A nanobody on a bacilliredoxin: which side chains suit the surface?

The surface covered here belongs to a BrxA/BrxB family bacilliredoxin, a bacterial protein of bacillithiol redox chemistry, and it is a mixed one. It joins greasy patches to polar loops and a few charged side chains.

The target's sequence is: MQTFRYNPMAVQPMREELTRLGFEELLTPDDVDRALDEPRGTLLMVVNSVCGCSAGAARPGVRLALQHATRPDRLVTVFAGMEVDATDRARSRFTGYAPSSPQIALFKNGQLVHMLERGDIQGRSADAVAVELRSAFDKHCGPVAVG

On one side lie Phe4, Tyr6, Met14 and Val50, which offer hydrophobic contact. Next to them is the Cys51-Gly52-Cys53 motif, and beyond it the loop Pro99-Ser100-Ser101. Arg91 and Arg118 bring positive charge, while Asp88 brings negative charge.

The binder is a nanobody, numbered straight along its chain rather than by an antibody scheme.

The starting binder's sequence is: QVQLQESGGGLVQAGGSLRLSCAASGSSISGYAMGWYRQAPGKEREFVAGISDIGITAYADSVKGRFTISRDNAKNTVYLQMNSLKPEDTAVYYCAVDRNDIILDSGYEDSPGVYWGQGTQVTVSS

Predicted starting complex, target first:
């Protein structure tokens, strides 16, 4: 079993980029289960990481997207390479997607409804990521029509 | 696809130093994490050091303070400076790159997106 973790002081600013926006850090598998087993509402999960596309596109793209009037009810994050067990648990819930870093997942009523994998983020600007996230928020986080 | 070629291994006395190089071809490494692993005879391959695309490093406890990983994206190369070598550092050293950038996250070494070099032998005599 391999264990490698970055210096906590080196990653703390990267954590704070999301916690300043209201993200709750999920530190254990139980934390992840409590967040994702909620049966109602919308939840955005960011798999945070130390890579350049997290720094240049994913985190700033999320920041820009959250200025949108329509947004998820809850914001949560796991840090890949730091909270290994929590990250593995979160990824087990990303049905149909292989692990990658970073990842941005939107859940609606406990179901995964949108995913940006590393390949959807790498090479894109923060603005392009934000446009895609806002579109997903409009689609899934708006009022549910009662029929 | 990306090919990785390690060099710089050899025989060295305990307390000595070696510098390993891992030259990549076929693709740029500038957007990806790189890692060094090692495998001694009869043992499992183990993590040694890793470096993110932006220079954030991680080390196995057994090598902290003695080994330094670095990268030169312009030369498409990653390095491992090994100082204060011990006989227990004897192993084949492998370079790895992960196109999904998960090799440093939780040890997904057998993931299909991870590419390995052929290895270079390091032997430290007592």
């Amino acid at each position: 079993m391999q264990t490698f973790r970055y210096n906590p002081m080196a990653v703390q600013p990267m954590r704070e980029e999301l916690t300043r926006l209201g993200f709750e850090e999920l530190l254990t598998p139980d934390d992840v289960d409590r967040a994702l087993d909620e049966p109602r509402g919308t939840l955005l999960m960011v798999v945070n990481s130390v890579c350049g596309c997290s720094a240049g596109a994913a985190r700033p793209g999320v920041r820009l997207a959250l200025q949108h009037a329509t947004r998820p009810d809850r914001l949560v994050t796991v840090f890949a390479g730091m909270e290994v067990d929590a990250t593995d648990r979160a990824r087990s819930r990303f049905t149909g997607y292989a692990p990658s870093s970073p990842q941005i997942a939107l859940f609606k009523n406990g179901q995964l409804v949108h995913m940006l994998e590393r390949g959807d983020i790498q090479g894109r600007s923060a603005d392009a990521v934000a446009v895609e996230l806002r579109s997903a928020f409009d689609k899934h986080c708006g009022p549910v029509a009662v029929g | 696809q990306v090919q990785l070629q390690e060099s710089g291994g050899g025989l060295v006395q305990a307390g000595g130093s070696l510098r390993l190089s891992c030259a990549a071809s076929g693709s740029s490494i500038s957007g990806y994490a790189m890692g060094w692993y090692r495998q001694a005879p009869g043992k499992e391959r183990e993590f040694v050091a890793g470096i993110s695309d932006i220079g954030i490093t991680a080390y196995a406890d057994s090598v902290k303070g003695r080994f330094t990983i670095s990268r030169d994206n312009a030369k498409n190369t990653v390095y491992l400076q090994m100082n204060s070598l011990k006989p227990e550092d004897t192993a084949v050293y492998y370079c790895a790159v992960d196109r999904n950038d998960i090799i440093l996250d939780s040890g997904y070494e057998d993931s299909p997106g991870v590419y390995w070099g052929q290895g270079t032998q390091v032997t430290v005599s007592s």

In its modelled complex, the binder's second loop (CDR2) places Asp53 at Cys51 and Gly52, and Ile56 and Ala58 around Tyr6. The long third loop (CDR3) supplies most of the rest: Asn100 and Ile102 meet the serine loop, Asp101 pairs with Arg118, Asp105 pairs with Arg91, and Leu104 rests on Phe4 and Tyr6. Both the structures and the effects of every mutation are computed by a structure prediction model, not measured at the bench.

Rank Asp53Lys against the best design so far, which is the starting binder: which binds the target more strongly? The reference is predicted to bind far more strongly. Asp53, in CDR2, touches target Cys51, and its side chain hydrogen-bonds to the backbone of Gly52. With lysine, the model no longer settles on a reliable placement, so no new contacts can be read. A likely reason is that lysine reverses the charge where the acid had a fitting partner. The starting binder remains the reference.

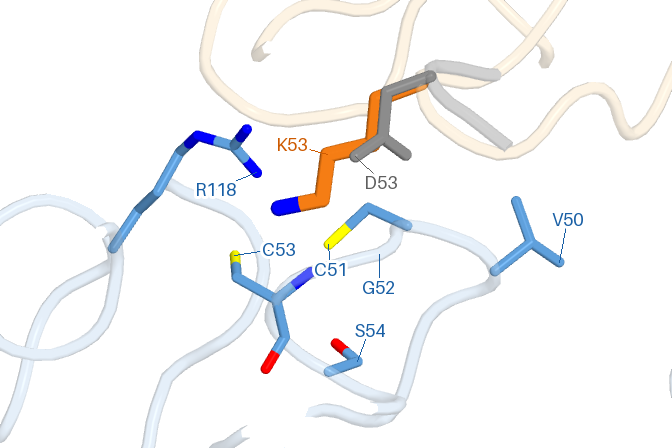
Asp53Lys laid onto the earlier design's pose, with the old side chain in gray, the new one in orange and target residues including Val50, Cys51, Gly52 and Arg118 in blue. Only one of the repeated predictions is pictured each time, with dashes for its possible hydrogen bonds; the text counts only contacts that most of the models share.

What happens to affinity for the target when Ile103Phe is introduced into the binder? Affinity is predicted to rise. Residue 103 sits in CDR3 at the edge of the interface: isoleucine only grazes target Phe4, and phenylalanine only grazes Gln2. The larger differences are nearby. Ile56 now reaches Ala10, and Asp101 leaves Arg118 for Ser101, bonding to it through its backbone; Tyr108 loses its hydrogen bond to Asp88. The gain may come from this resettling of the loop, since the new ring itself touches little. The variant becomes the best design so far, and Phe103 is carried forward.

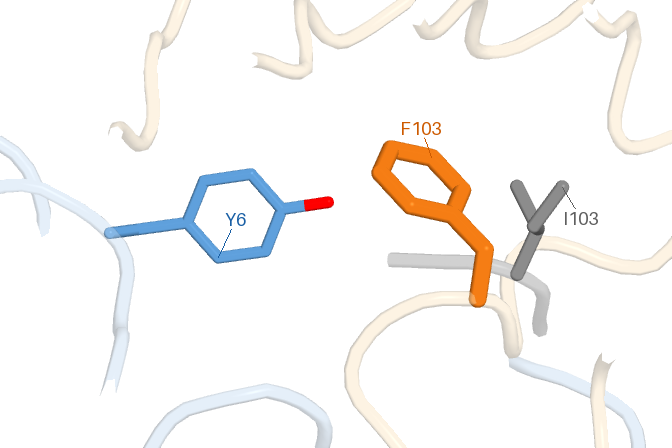
Ile103Phe in close-up, with target Tyr6 drawn.

Assess whether Asn100Ser damages binding to the target. It does; predicted binding suffers badly. In CDR3, Asn100 packs against target Ser100 and shares a backbone-to-backbone hydrogen bond with Ser101. The shorter serine makes only glancing contact with Ser100, Ser101 and Arg118. Asp101 regains its salt bridge with Arg118, yet that doesn't rescue the variant. Serine's smaller size probably leaves the serine loop poorly held. The design with Phe103 stays the reference.

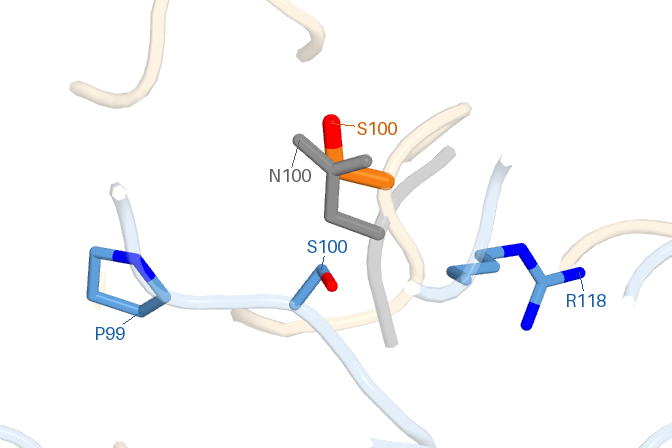
Asn100Ser in close-up, with target Pro99, Ser100 and Arg118 drawn.

Rank Arg99Leu + Ile102Pro against the best design so far: which binds the target more strongly? The reference is predicted to bind more strongly. Both positions are in CDR3. Arg99 uses its backbone to hydrogen-bond to target Arg118, and Leu99 loses that bond. Ile102 packs on Pro99 and Ser100, whereas Pro102 barely meets Pro99. Asn100 also loses its packing on Ser100. Proline's rigid backbone may disturb this stretch of loop, but the two mutations arrive together, so neither can be blamed alone. The reference is unchanged.

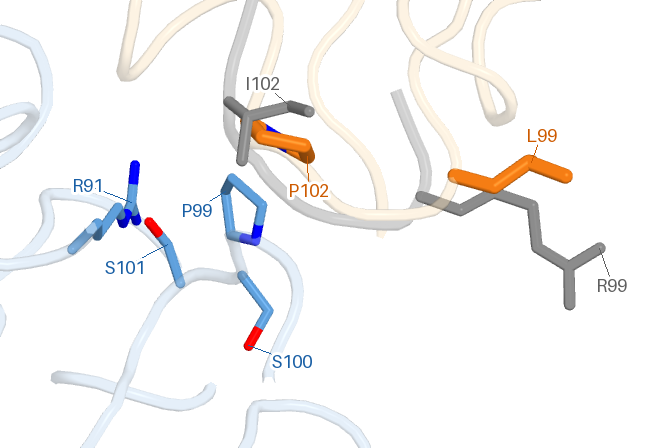
Arg99Leu and Ile102Pro in close-up, with target Arg91, Pro99, Ser100 and Ser101 drawn.

What happens to affinity for the target when Tyr59Glu + Ile102Phe is introduced into the binder? Affinity is predicted to fall sharply. Tyr59, in CDR2, brushes target Phe4, and Glu59 has no lasting contact at all. At position 102, phenylalanine keeps isoleucine's packing on Pro99 and Ser100. Around them, Asp101 loses its contacts with Ser101, and Asp105 loses a hydrogen bond to the backbone of Gly81. One possibility is that the bulkier ring at 102 unsettles its neighbors, but the pair can't be separated, and the contacts don't fully account for so large a drop. The design with Phe103 is kept.

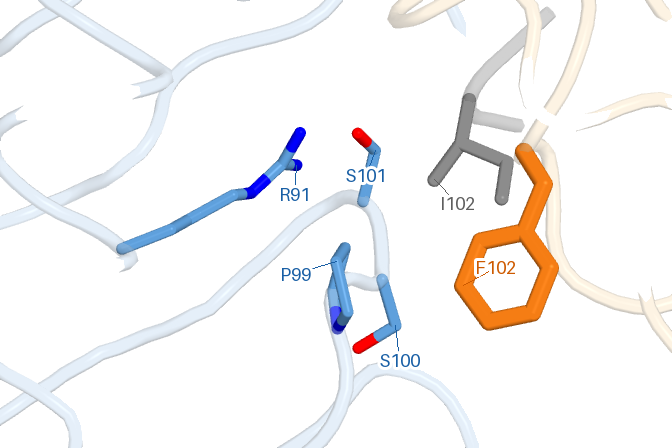
Ile102Phe in close-up, with target Arg91, Pro99, Ser100 and Ser101 drawn.

Assess whether Ser52Leu + Leu104Phe damages binding to the target. It does; predicted binding is far weaker. Ser52, in CDR2, packs on target Val50, and leucine there adds Tyr6. In CDR3, Phe104 keeps Leu104's contacts with Phe4 and Tyr6 but loses Gly81. Meanwhile Ile56 gives up Ala10 and Met14, and Ala58 gives up Tyr6. Two larger side chains may crowd this greasy patch and push its neighbors away, though which one matters more is unknown. Nothing is carried forward.

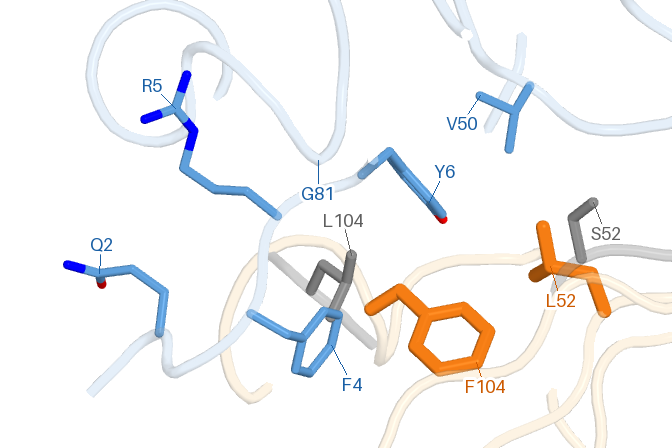
Ser52Leu and Leu104Phe in close-up, with target residues including Phe4, Tyr6, Val50 and Gly81 drawn.

Rank Leu104His against the best design so far: which binds the target more strongly? Neither; the two are predicted to be about equal. His104 still packs on target Phe4 and Gly81, and it exchanges Tyr6 for Ala80. Asp105 loses its bond to the backbone of Gly81 and comes near Asp88, a pairing of like charges. Histidine's flat ring can still rest against a surface of this kind, which may offset those losses. With no predicted gain, Leu104 stays in the reference.

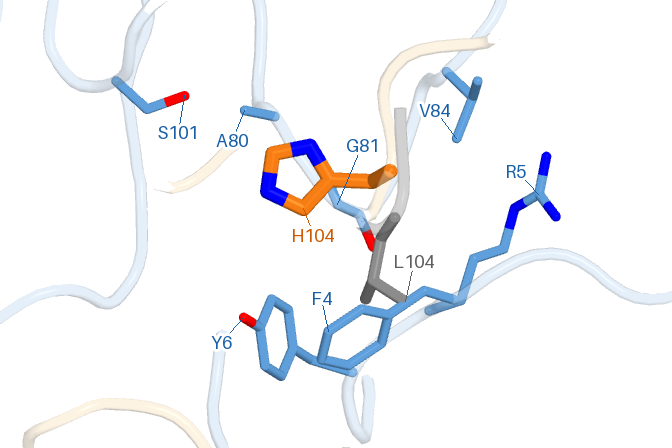
Leu104His in close-up, with target residues including Phe4, Tyr6, Ala80, Gly81 and Val84 drawn.

What happens to affinity for the target when Tyr32Leu is introduced into the binder? Affinity is predicted to fall. Tyr32, in CDR1, lightly touches target Arg118 and Gln122, and Leu32 reaches neither. Asp101 regains its salt bridge with Arg118, and Tyr108 its hydrogen bond to Asp88, so the count of polar contacts alone would suggest otherwise. Leucine lacks tyrosine's aromatic ring and hydroxyl, and that loss at the edge is a plausible, if partial, reason. Tyr32 stays.

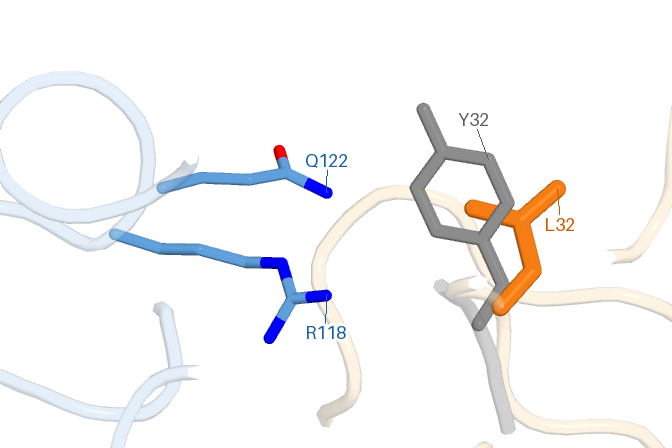
Tyr32Leu in close-up, with target Arg118 and Gln122 drawn.

Assess whether Arg99Met damages binding to the target. It doesn't; predicted binding is stable. The hydrogen bond from residue 99 to target Arg118 runs through the binder's backbone, and Met99 keeps it. Phe103 gains packing on Phe4, while Ile56 loses Met14 and Asp105 loses its bond to the backbone of Gly81. It seems that arginine's charge adds little here, as its side chain has no recorded partner on the target. The reference keeps Arg99.

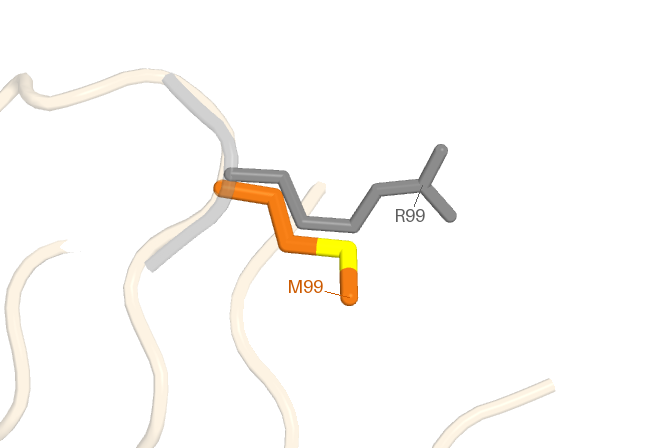
Arg99Met in close-up, with no target residue near enough to be drawn.

Rank Ser52Gln + Leu104Ile against the best design so far: which binds the target more strongly? The reference is predicted to bind more strongly. Gln52 adds packing and a hydrogen bond to target Tyr6 while keeping Val50. Ile104, however, only skims Phe4 and Tyr6, where Leu104 packs firmly and also reaches Gly81. Ile56 loses Ala10 and Met14, and Asn100 loses Ser100. The new polar contacts may not repay the lost packing, but the pair alone can't say which mutation costs more. The reference stands.

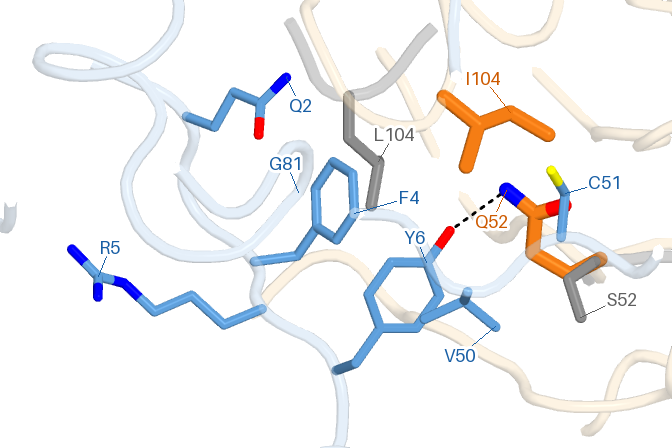
Ser52Gln and Leu104Ile in close-up, with target residues including Phe4, Tyr6, Val50, Cys51 and Gly81 drawn.

What happens to affinity for the target when Leu104Ile is introduced into the binder on its own? Affinity is predicted to fall. Ile104 still packs on target Phe4 and Tyr6 but loses Gly81, and Ile56 loses Ala10. Asp101 regains its salt bridge with Arg118, again without a net benefit. The two side chains are equally greasy, so the difference probably lies in shape: isoleucine branches closer to the backbone. This mutation is therefore unfavorable even without a change at Ser52. Leu104 is retained.

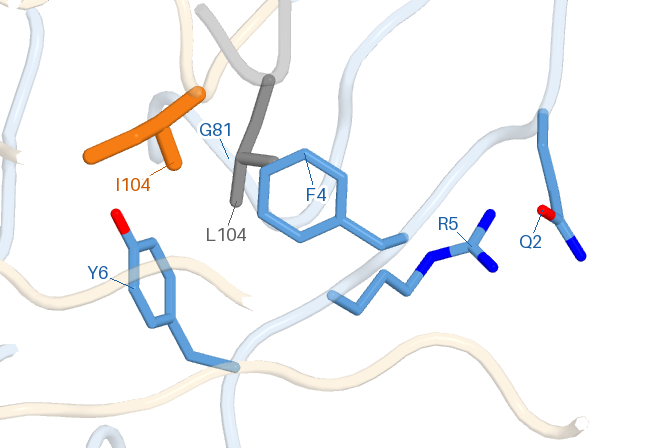
Leu104Ile in close-up, with target residues including Phe4, Tyr6 and Gly81 drawn.

Assess whether Leu104Gly + Gly107Ser damages binding to the target. It doesn't; binding is predicted to improve. Gly104 gives up leucine's packing and only grazes target Phe4 and Val84. Ser107 lightly touches Pro99, where Gly107 had no steady contact. Elsewhere, Phe103 now packs on Phe4 and Asp101 hydrogen-bonds to Ser49, although Asp105 again sits near the like-charged Asp88. Removing the side chain at 104 may make room for Phe103, but the credit belongs to the pair. Both mutations join Phe103 in the best design so far.

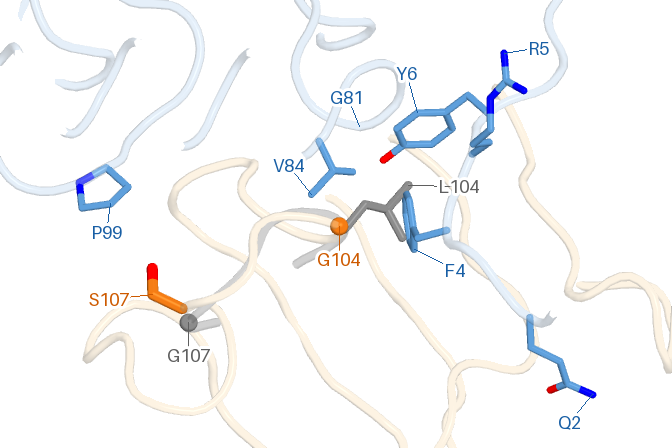
Leu104Gly and Gly107Ser in close-up, with target residues including Phe4, Tyr6, Gly81, Val84 and Pro99 drawn.

Rank Asp53Asn against the best design so far: which binds the target more strongly? The reference is predicted to bind far more strongly. Asp53 packs on target Cys51 and bonds to the backbone of Gly52. Asparagine is almost the same size, yet the model again finds no placement it can trust, so its contacts can't be compared. What asparagine lacks is the negative charge, which probably matters here. Asp53 stays.

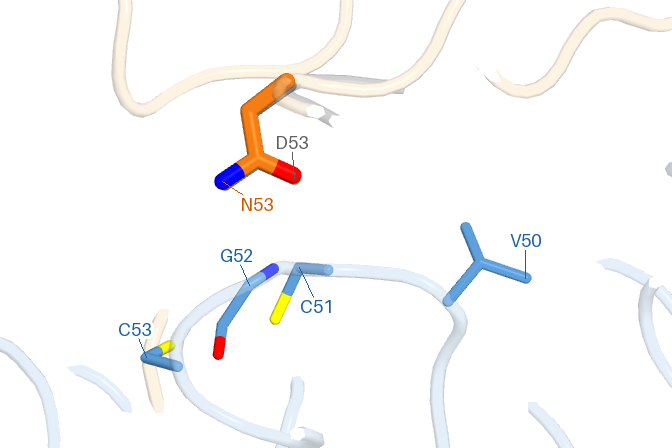
Asp53Asn laid onto the earlier design's pose, with target Val50, Cys51, Gly52 and Cys53 drawn.

What happens to affinity for the target when Phe103Met + Glu109Ala is introduced into the binder? Affinity is predicted to rise. Met103 packs on target Phe4 just as Phe103 does, and residue 109 has no steady target contact before or after. The contacts therefore don't explain the gain. Methionine's flexible, greasy side chain is at least compatible with Phe4, but the two mutations share the credit. Both are carried forward, alongside Gly104 and Ser107.

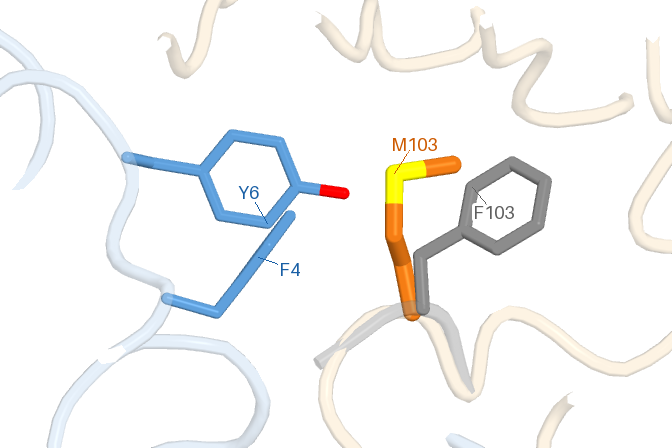
Phe103Met in close-up, with target Phe4 and Tyr6 drawn.

Assess whether Asp53Glu damages binding to the target. It does; predicted binding suffers severely. Glu53 keeps the negative charge, the packing on target Cys51 and the hydrogen bond to the backbone of Gly52. Asp101, though, loses its salt bridge with Arg118. Glutamate is one carbon longer, and that extra length may strain a close fit, although the listed contacts alone would not predict so large a loss. Asp53 remains.

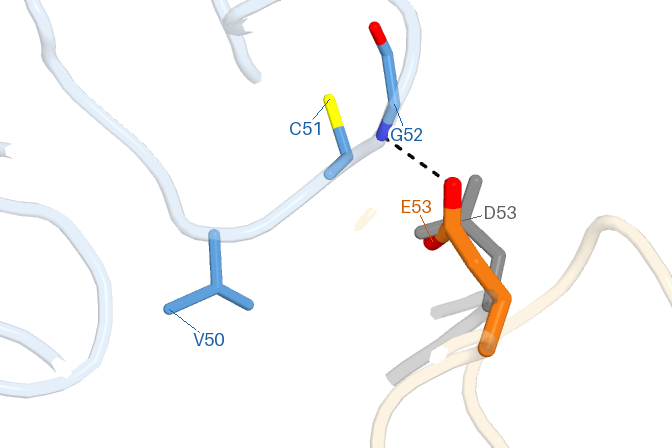
Asp53Glu in close-up, with target Val50, Cys51 and Gly52 drawn.

The overall best is thus the design carrying Ile103Met, Leu104Gly, Gly107Ser and Glu109Ala relative to the start, and it is predicted to bind far more strongly than the starting binder.

The final binder's sequence is: QVQLQESGGGLVQAGGSLRLSCAASGSSISGYAMGWYRQAPGKEREFVAGISDIGITAYADSVKGRFTISRDNAKNTVYLQMNSLKPEDTAVYYCAVDRNDIMGDSSYADSPGVYWGQGTQVTVSS

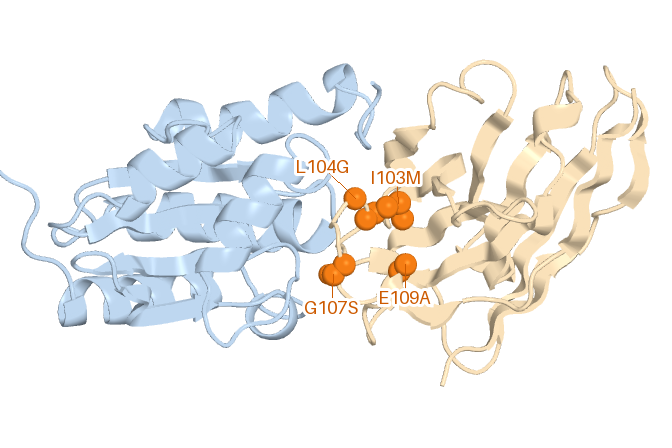
The whole final complex, with the target in pale blue, the binder in pale orange and the side chains that differ from the start as orange spheres.

What does this target want from a binder? The predictions favor, above all, aspartate at position 53, beside Cys51 and Gly52. Lysine, asparagine and glutamate all fare far worse there, so both the negative charge and the short length seem to matter. Asparagine at 100 is favored over serine for holding the Ser100-Ser101 loop. Tyrosine at 32 is favored over leucine, even though its contacts are light.

Other positions ask for less, or for something less certain. Position 99 tolerates methionine, which keeps the backbone bond to Arg118. At 102, isoleucine packs well on Pro99 and Ser100; proline and phenylalanine appear only in losing pairs, so the case against them is suggestive. At 103, near Phe4, a greasy side chain suits: phenylalanine improves on isoleucine, and methionine does better still in company with Glu109Ala. At 104, bulk isn't essential. Histidine matches leucine, isoleucine is worse, and glycine succeeds together with Gly107Ser. Larger residues at 52 gain contacts with Tyr6 but appear only in losing pairs, so small serine is the safer choice.

One caution runs through these comparisons. The salt bridge between Asp101 and Arg118 returns in several weaker variants, so a gained contact doesn't by itself signal a better predicted binder. The predictions favor keeping Asp53 and Asn100 in place and looking for gains around positions 103 and 104.